# A minibinder against desulfoferrodoxin

Target, desulfoferrodoxin from Eubacteriales: MKQTLTFFRCAHCGAILSELRRGARPLCCGEPMCALTPNAAVASLDRHLPYVEIGGDQLTCRVGIEPHEMTEAHFIEWICLETVKGYQWKRMQLGEDAVPQAEFKIADDLPVACYAYCNLHGLWRTSI

Starting binder: QRRFIYFSAETLKKMPEEQLKKFFEKLIEQAGGNEESRKEVEEFLEKFKNKKDDDDGKIVLVLN

Predicted complex (target, then binder):
Amino acid sequence: MKQTLTFFRCAHCGAILSELRRGARPLCCGEPMCALTPNAAVASLDRHLPYVEIGGDQLTCRVGIEPHEMTEAHFIEWICLETVKGYQWKRMQLGEDAVPQAEFKIADDLPVACYAYCNLHGLWRTSI
Amino acid sequence: QRRFIYFSAETLKKMPEEQLKKFFEKLIEQAGGNEESRKEVEEFLEKFKNKKDDDDGKIVLVLN
């Protein structure tokens, strides 16, 4: 089927979810959640678009050719690797992750895309 | 082993040339600063600059 990762966000509380199985549009805070469109925000591409390095079975996603800042006001919240068989999700930690990047191991699978979520500028995606 | 680096074409097309040079010099340094890595990057950049506008929005650099 044509299933790709879809992320929904609540405009009221900021909750983010993705479906393991497609269904009706989720509700949160009494309202339908908004499907996030990758790469839609008007913001610096050099700091927001991920680039992805693959060597052997290891994949590293780095957020921005100019690394995105990691401050309480403006940071990358998480990085997600979409694969043919599923996905891997990693939270970024302020104070520990000075540069927004994540490493993934891939076995018996193939990478499809890498996502990064900016607290101010939303979802960003680079195809692999 | 070989390293494959995937970029969004939009990112590279919109960056100032000086910024691209600095970034790719970092990649060459990370690969050990050898002549082979420098040659691969130079060939990649030349191919990218000659590439047509209607690609699928992803591009790949291969390093050893």
């Amino acid at each position: 089927m044509k299933q790709t990762l879809t992320f929904f966000r609540c405009a009221h509380c900021g909750a983010i979810l993705s479906e393991l199985r497609r269904g009706a549009r989720p509700l949160c805070c009494g309202e339908p959640m908004c499907a996030l469109t990758p790469n839609a925000a008007v913001a610096s591409l050099d700091r927001h678009l991920p680039y992805v390095e693959i060597g052997g079975d290891q994949l590293t996603c780095r957020v921005g050719i100019e690394p995105h800042e990691m401050t309480e006001a403006h940071f990358i919240e998480w990085i997600c690797l979409e694969t043919v068989k599923g996905y891997q999700w990693k939270r970024m930690q302020l104070g520990e992750d000075a540069v927004p990047q994540a490493e993934f191991k891939i076995a018996d699978d193939l990478p499809v895309a890498c996502y990064a979520y900016c607290n101010l500028h939303g979802l960003w995606r680079t195809s692999i | 082993q070989r390293r494959f680096i995937y970029f969004s074409a939009e990112t590279l097309k919109k960056m100032p040339e000086e910024q691209l040079k600095k970034f790719f010099e970092k990649l060459i340094e990370q690969a050990g600063g050898n002549e082979e890595s420098r040659k691969e990057v130079e060939e990649f950049l030349e191919k990218f600059k000659n590439k047509k506008d209607d690609d699928d929005g992803k591009i790949v650099l291969v390093l050893n």

All structures and binding outcomes here were predicted by computation, and none was measured by experiment.

## The helical face and the second strand

The first mutant, T11L with K26W, was predicted to bind more tightly than the starting design. In the binder's first helix, Thr11 had rested against target Ile65, whereas Leu11 reached target Asn39, Leu49 and Trp124. In the second helix, Lys26 had lacked a steady partner, and Trp26 lay against target Tyr51 and Ile65. Both changes plausibly buried more nonpolar surface, though their contributions could not be separated. This mutant became the current lead.

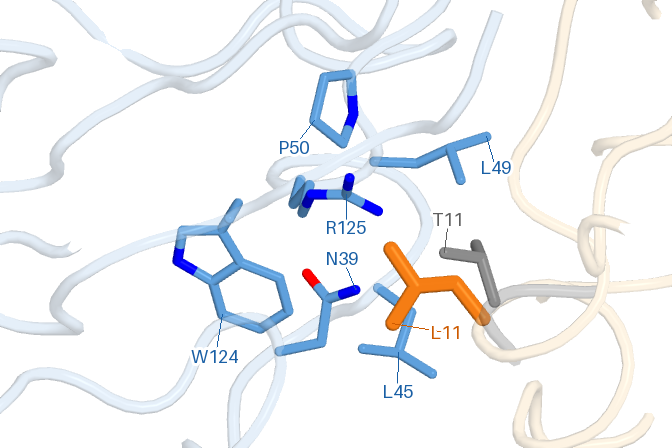
T11L beside target Asn39, Leu49 and Trp124, with the old binder laid onto the new pose, the old side chain gray, the new one orange and target residues blue. Only one of the repeated predictions is pictured each time, with dashes for its possible hydrogen bonds; the text goes by what most predictions agree on, which may be fewer bonds.

L11K with K58Q read as a large loss in predicted affinity. No reliable pose emerged, so only the old contacts offered clues. Lysine probably suited the largely hydrophobic patch around binder Leu11 poorly. However, Lys58 in the second strand had also touched target Ser127 and Ile128 and hydrogen-bonded to the Ile128 backbone, so either change could have mattered. Neither was kept.

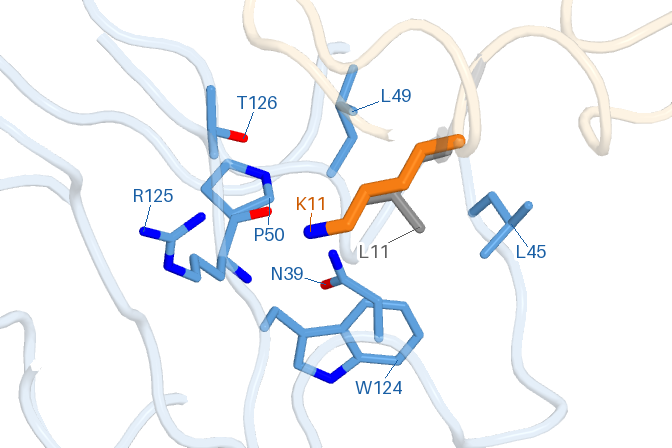
L11K laid onto the earlier design's pose, near target Asn39, Leu49 and Trp124.

Given R3P, F7L, Q19H and F23L, the binder was expected to bind far worse than the current lead. It could not be placed with confidence. Binder Arg3 had formed a salt bridge with target Glu53, and Gln19 had hydrogen-bonded to the target backbone at Leu45 and Asp46. The two phenylalanines had covered target Leu49, Tyr51 and Ile65 between them. Proline removed a charge and may have distorted the first strand, but no single cause could be identified.

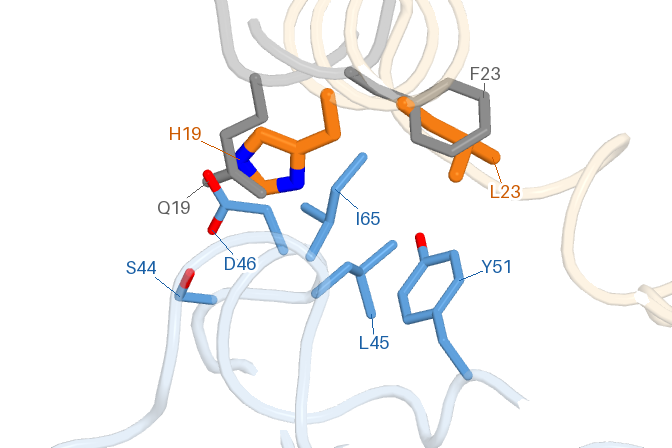
Q19H and F23L with target Leu45, Asp46, Tyr51 and Ile65.

The computed verdict on W26M with K58P was improved binding. Binder Met26 gave up the tryptophan's contacts with target Tyr51 and Ile65, while Pro58 kept only its packing against target Ile128. Elsewhere, binder Ile5, Ser8 and Glu10 picked up target Tyr51, Leu49 and Leu45, respectively, although Leu11 lost Asn39 and Leu49. The contacts at the changed positions did not explain the gain, which may have come from a shift in how the binder sat. Both changes entered the current lead.

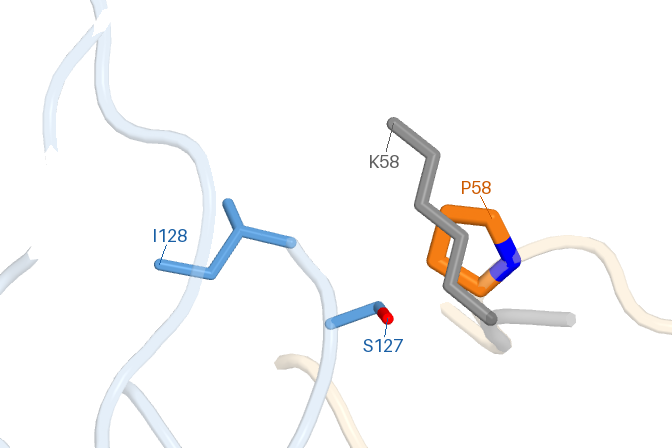
K58P beside target Ser127 and Ile128.

## Around target Asp46 and along the first strand

Introducing Q1Y, R2L, Q19Y and F23L sharply lowered predicted binding. The binder's first two residues had only grazed the target. In the second helix, Tyr19 stayed against target Asp46 but lost the glutamine's hydrogen bond, and Leu23 kept target Ile65 while losing Tyr51. The missing hydrogen bond was one plausible cost among several, and the mutant was dropped.

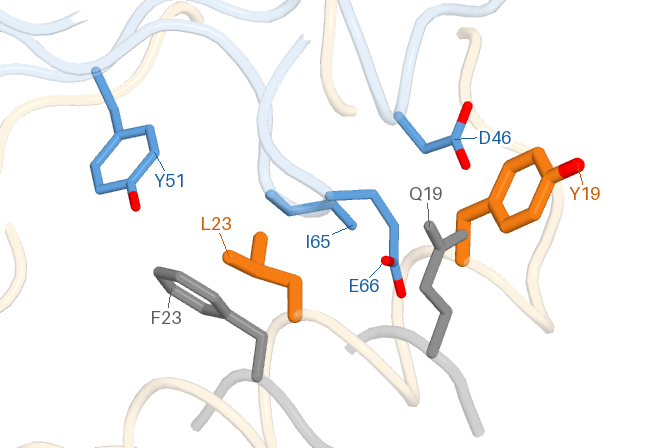
Q19Y and F23L with target Asp46, Tyr51, Ile65 and Glu66.

With S8E and Q19E, modelled binding came out far weaker than for the current lead. In the binder's first strand, Ser8 had touched target Leu49, whereas Glu8 lay against target Thr126 and hydrogen-bonded to both the backbone and side chain of Ser127. Binder Glu19, however, lost its hold on target Asp46. Repulsion between these two carboxylates may have outweighed the new bonds.

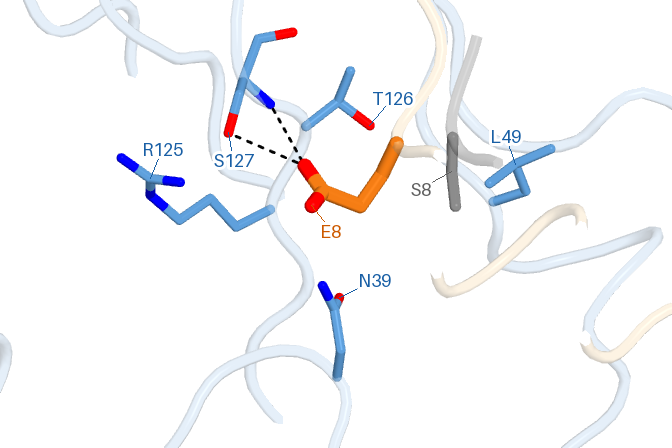
S8E with target Leu49, Thr126 and Ser127.

The mutant carrying F4Y, I5L, E10D and L20M was predicted to be a looser binder than the current lead. Binder Tyr4 preserved the backbone hydrogen bond to target Ile54, Leu5 still met target Tyr51 and Glu53, and position 20 still only brushed target Ile65. The clearest local difference was in the first helix, where the shorter Asp10 no longer reached target Leu45. Although each change was conservative, the set was not carried forward.

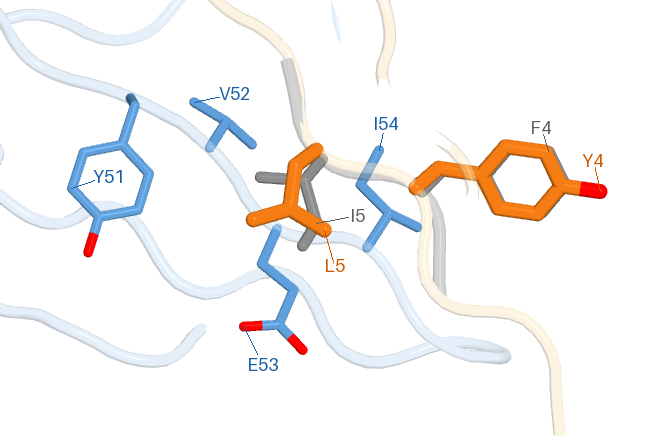
I5L and F4Y along target Tyr51, Val52, Glu53 and Ile54.

Q19E with K47A and D53P amounted to a large loss in computed affinity. Binder positions 47 and 53, in the third helix and a loop, had no lasting target contact before or after. Glu19 remained against target Asp46 this time, replacing a hydrogen bond with a close approach of like charges. That strengthened the case against an acid at position 19, although the other changes could have affected the fold.

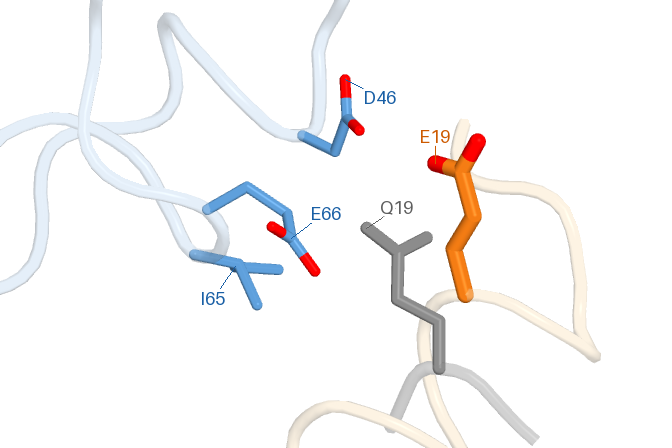
Q19E near target Asp46, Ile65 and Glu66.

Once given R3M and M15Y, the binder was expected to bind much worse, and it had no dependable pose. Methionine could not reproduce the salt bridge from binder Arg3 to target Glu53. In the loop after the first helix, Met15 had leaned on target Asp46, where a rigid aromatic ring may have been hard to accommodate. The current lead stood.

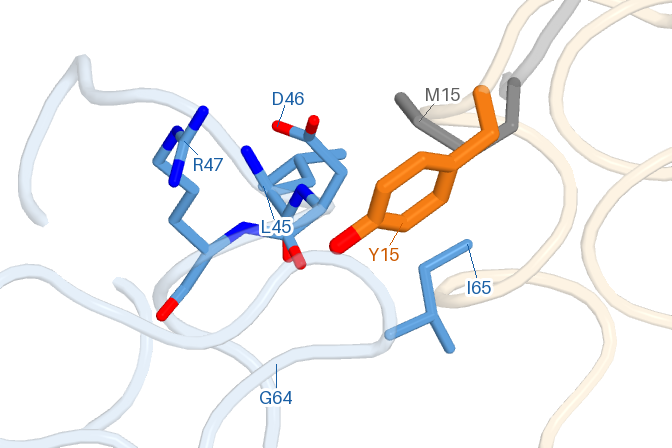
M15Y laid onto the earlier design's pose, near target Leu45, Asp46 and Ile65.

For S8E, M15L and K51L, the predicted verdict was improved binding. Binder Glu8 again traded target Leu49 for packing on Thr126 and hydrogen bonds to Ser127, now with binder Gln19 intact. Leu15 kept the methionine's contact with target Asp46 and added Leu45 and Ile65, natural partners for a branched aliphatic side chain. Binder position 51 stayed out of the interface. The result suggested that Q19E had been the liability in the earlier pairing with S8E, without showing which change helped here. All three joined the current lead.

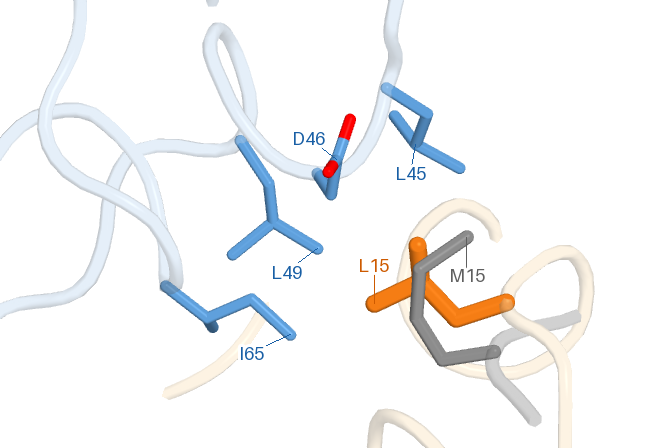
M15L among target Leu45, Asp46, Leu49 and Ile65.

## Target Tyr51 and the neighbouring strands

Introducing F4L and F23Y was predicted to lower binding greatly. Binder Leu4 retained the backbone bond to target Ile54, and Tyr23 kept its packing against target Tyr51 and Ile65 while adding a hydrogen bond to Tyr51. Binder Leu11 lost target Leu45, but the contacts offered little explanation for so large a drop. Burying a hydroxyl may have been costly, or Phe4 may have supported the binder's own structure.

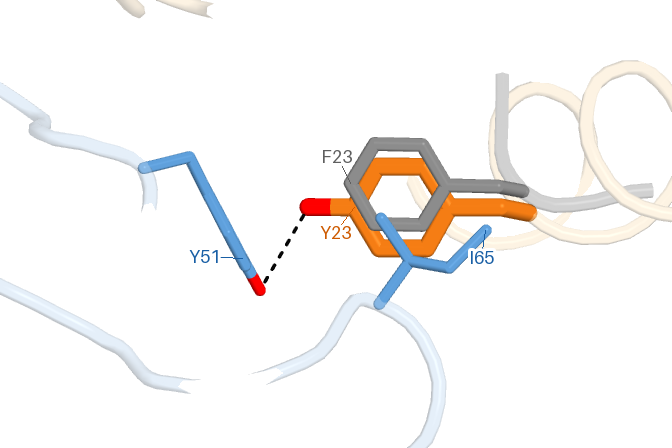
F23Y beside target Tyr51 and Ile65.

With Q1R, R2S, R3N and F23Y, computed binding came out far weaker than for the current lead. The binder's first two positions remained marginal, and Tyr23 again hydrogen-bonded to target Tyr51. Asn3 still met target Glu53, but through a neutral hydrogen bond in place of the salt bridge. Both the lost charge pair and the recurring tyrosine were suspects, and nothing was retained.

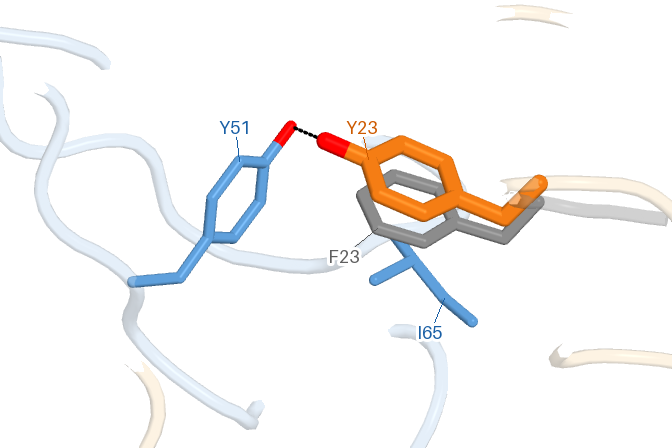
F23Y in this mutant, with target Tyr51 and Ile65.

The combination of E8Y, K14R, F23M and P58Y was predicted to bind far more loosely, with no trustworthy placement on the target. Binder Glu8 and Pro58 had together held the target's terminal stretch from Thr126 to Ile128, which two bulky tyrosines may have crowded. The contacts of binder Lys14 with target Leu45, and of Phe23 with target Tyr51 and Ile65, were also at stake.

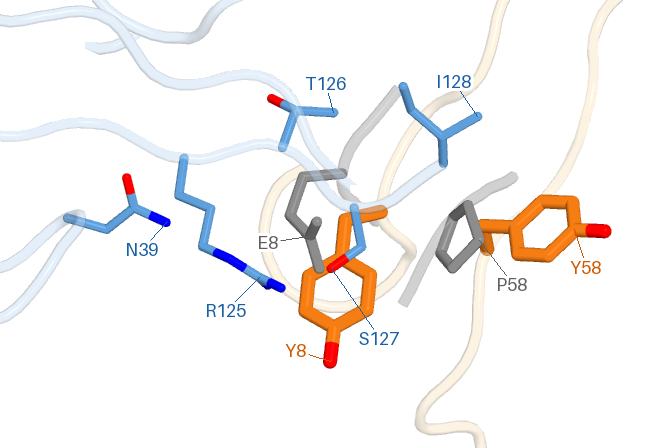
E8Y and P58Y near target Thr126, Ser127 and Ile128.

I5G, E8S and L15M read as a steep loss in modelled affinity, and the pose was again uncertain. Two of these changes restored starting residues, removing the side chains that had reached target Ser127 from position 8 and target Leu45 and Ile65 from position 15. Glycine also removed the packing of binder Ile5 against target Glu53, and its flexibility may have loosened the strand that paired with the target.

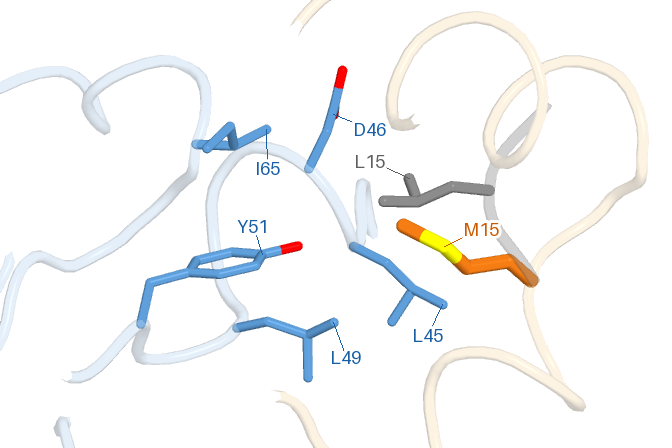
L15M with target Leu45, Asp46 and Ile65.

Given F4D and G57L, the binder was expected to hold the target far less well than the current lead did. Binder Asp4 still made the backbone bond to target Ile54, while loop position 57 lost a faint contact with target Ser127 and Leu11 lost target Leu45. These small differences did not account for the outcome. Aspartate is a poor strand former, and glycine permits turns that leucine resists, so the cost may have lain within the binder.

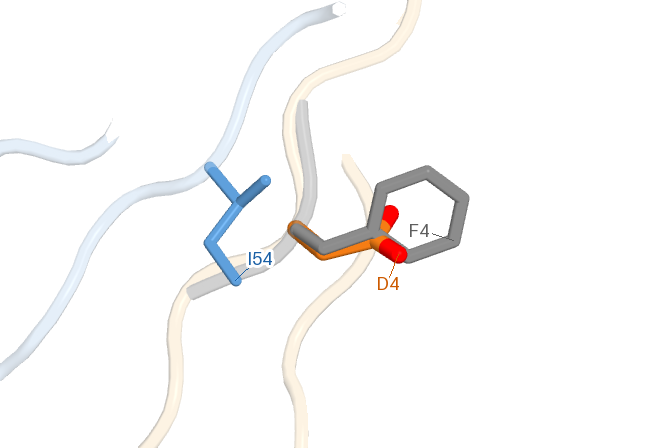
F4D beside target Ile54.

The modelled verdict on R2P, F23L, Q30K and F48V was improved binding. In the binder's second helix, Gln30 had lacked a stable partner, but Lys30 lay against target Tyr51 and formed a salt bridge with Glu53, despite the like charge of target Arg62 nearby. Leu23 kept target Ile65 and released Tyr51, Pro2 remained peripheral, and Val48 stayed off the interface.

The new salt bridge was a plausible source of the gain, though it was never tested alone. F23L had appeared in two much weaker mutants, both of which also replaced Gln19, so leucine seemed at least tolerable in this setting. This mutant became the current lead.

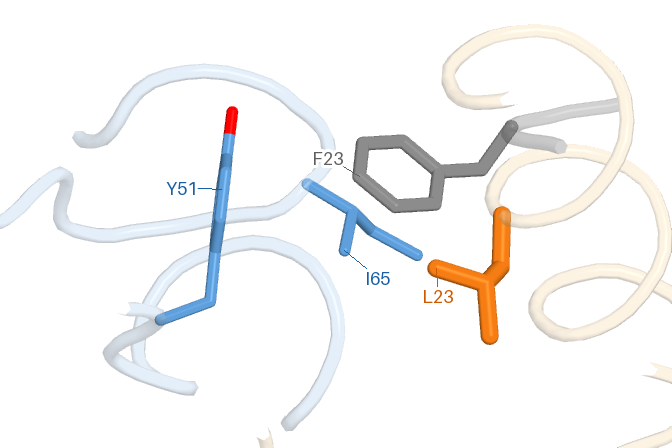
F23L beside target Tyr51 and Ile65.

Introducing R3N, F7Y, E8K and P58D lowered predicted binding severely and left no credible pose. The changes removed the charge that binder Arg3 had offered target Glu53 and added a hydroxyl where Phe7 had met target Leu49 and Tyr51. They also reversed the charge of Glu8, the hydrogen-bond partner of target Ser127, and put an acid where Pro58 had rested against target Ile128. Any of these could have contributed, and none was kept.

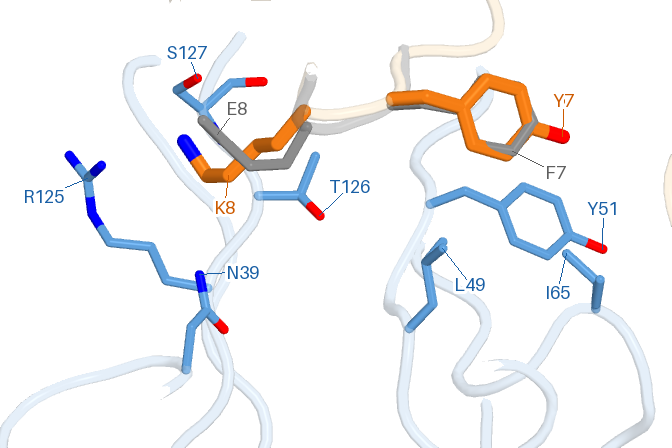
F7Y and E8K laid onto the earlier design's pose, near target Leu49, Tyr51, Thr126 and Ser127.

## The interface as a whole

The best design carried R2P, S8E, T11L, M15L, F23L, K26M, Q30K, F48V, K51L and K58P. It was predicted to bind far better than the start, with a confidently modelled interface.

Its sequence: QPRFIYFEAELLKKLPEEQLKKLFEMLIEKAGGNEESRKEVEEFLEKVKNLKDDDDGPIVLVLN

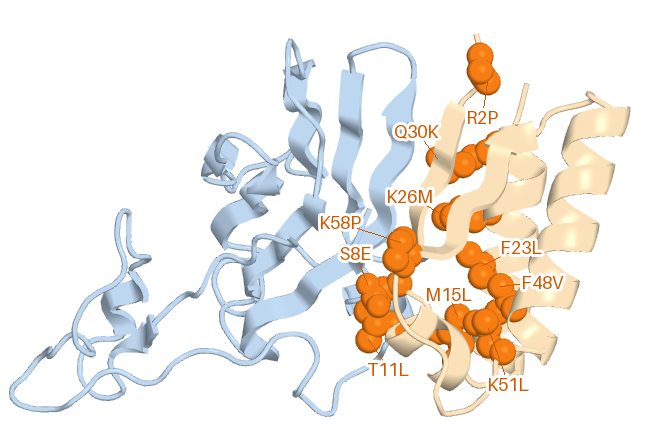
The whole final complex, with the target pale blue, the binder pale orange and side chains that differ from the start as orange spheres.

The predictions favored a binder strand paired with the target through backbone hydrogen bonds, from Phe4 to target Ile54 and from Tyr6 to target Val52. Beside it they favored nonpolar side chains: Phe7 against target Leu49 and Tyr51, Leu11 against target Leu49 and Trp124, and Leu15 against target Leu45 and Leu49. Binder Leu23 covered target Ile65, as did Met26, which in the best design also reached target Tyr51.

Around this core, the favored polar residues complemented the target's acids. Binder Arg3 and Lys30 paired with target Glu53, Lys22 paired with target Asp46 and Glu66, and neutral Gln19 hydrogen-bonded to the Asp46 backbone. At the target's terminal stretch, binder Glu8 supplied hydrogen bonds to Ser127 and Pro58 supplied compact packing.

The predictions disfavored mutants that replaced binder Arg3, Phe4 or Gln19, including those that set an acid beside target Asp46. They also disfavored mutants with glycine at binder position 5, lysine at 11 or tyrosine at 23. Every one of these changes came with others, so each is a caution inferred from combinations.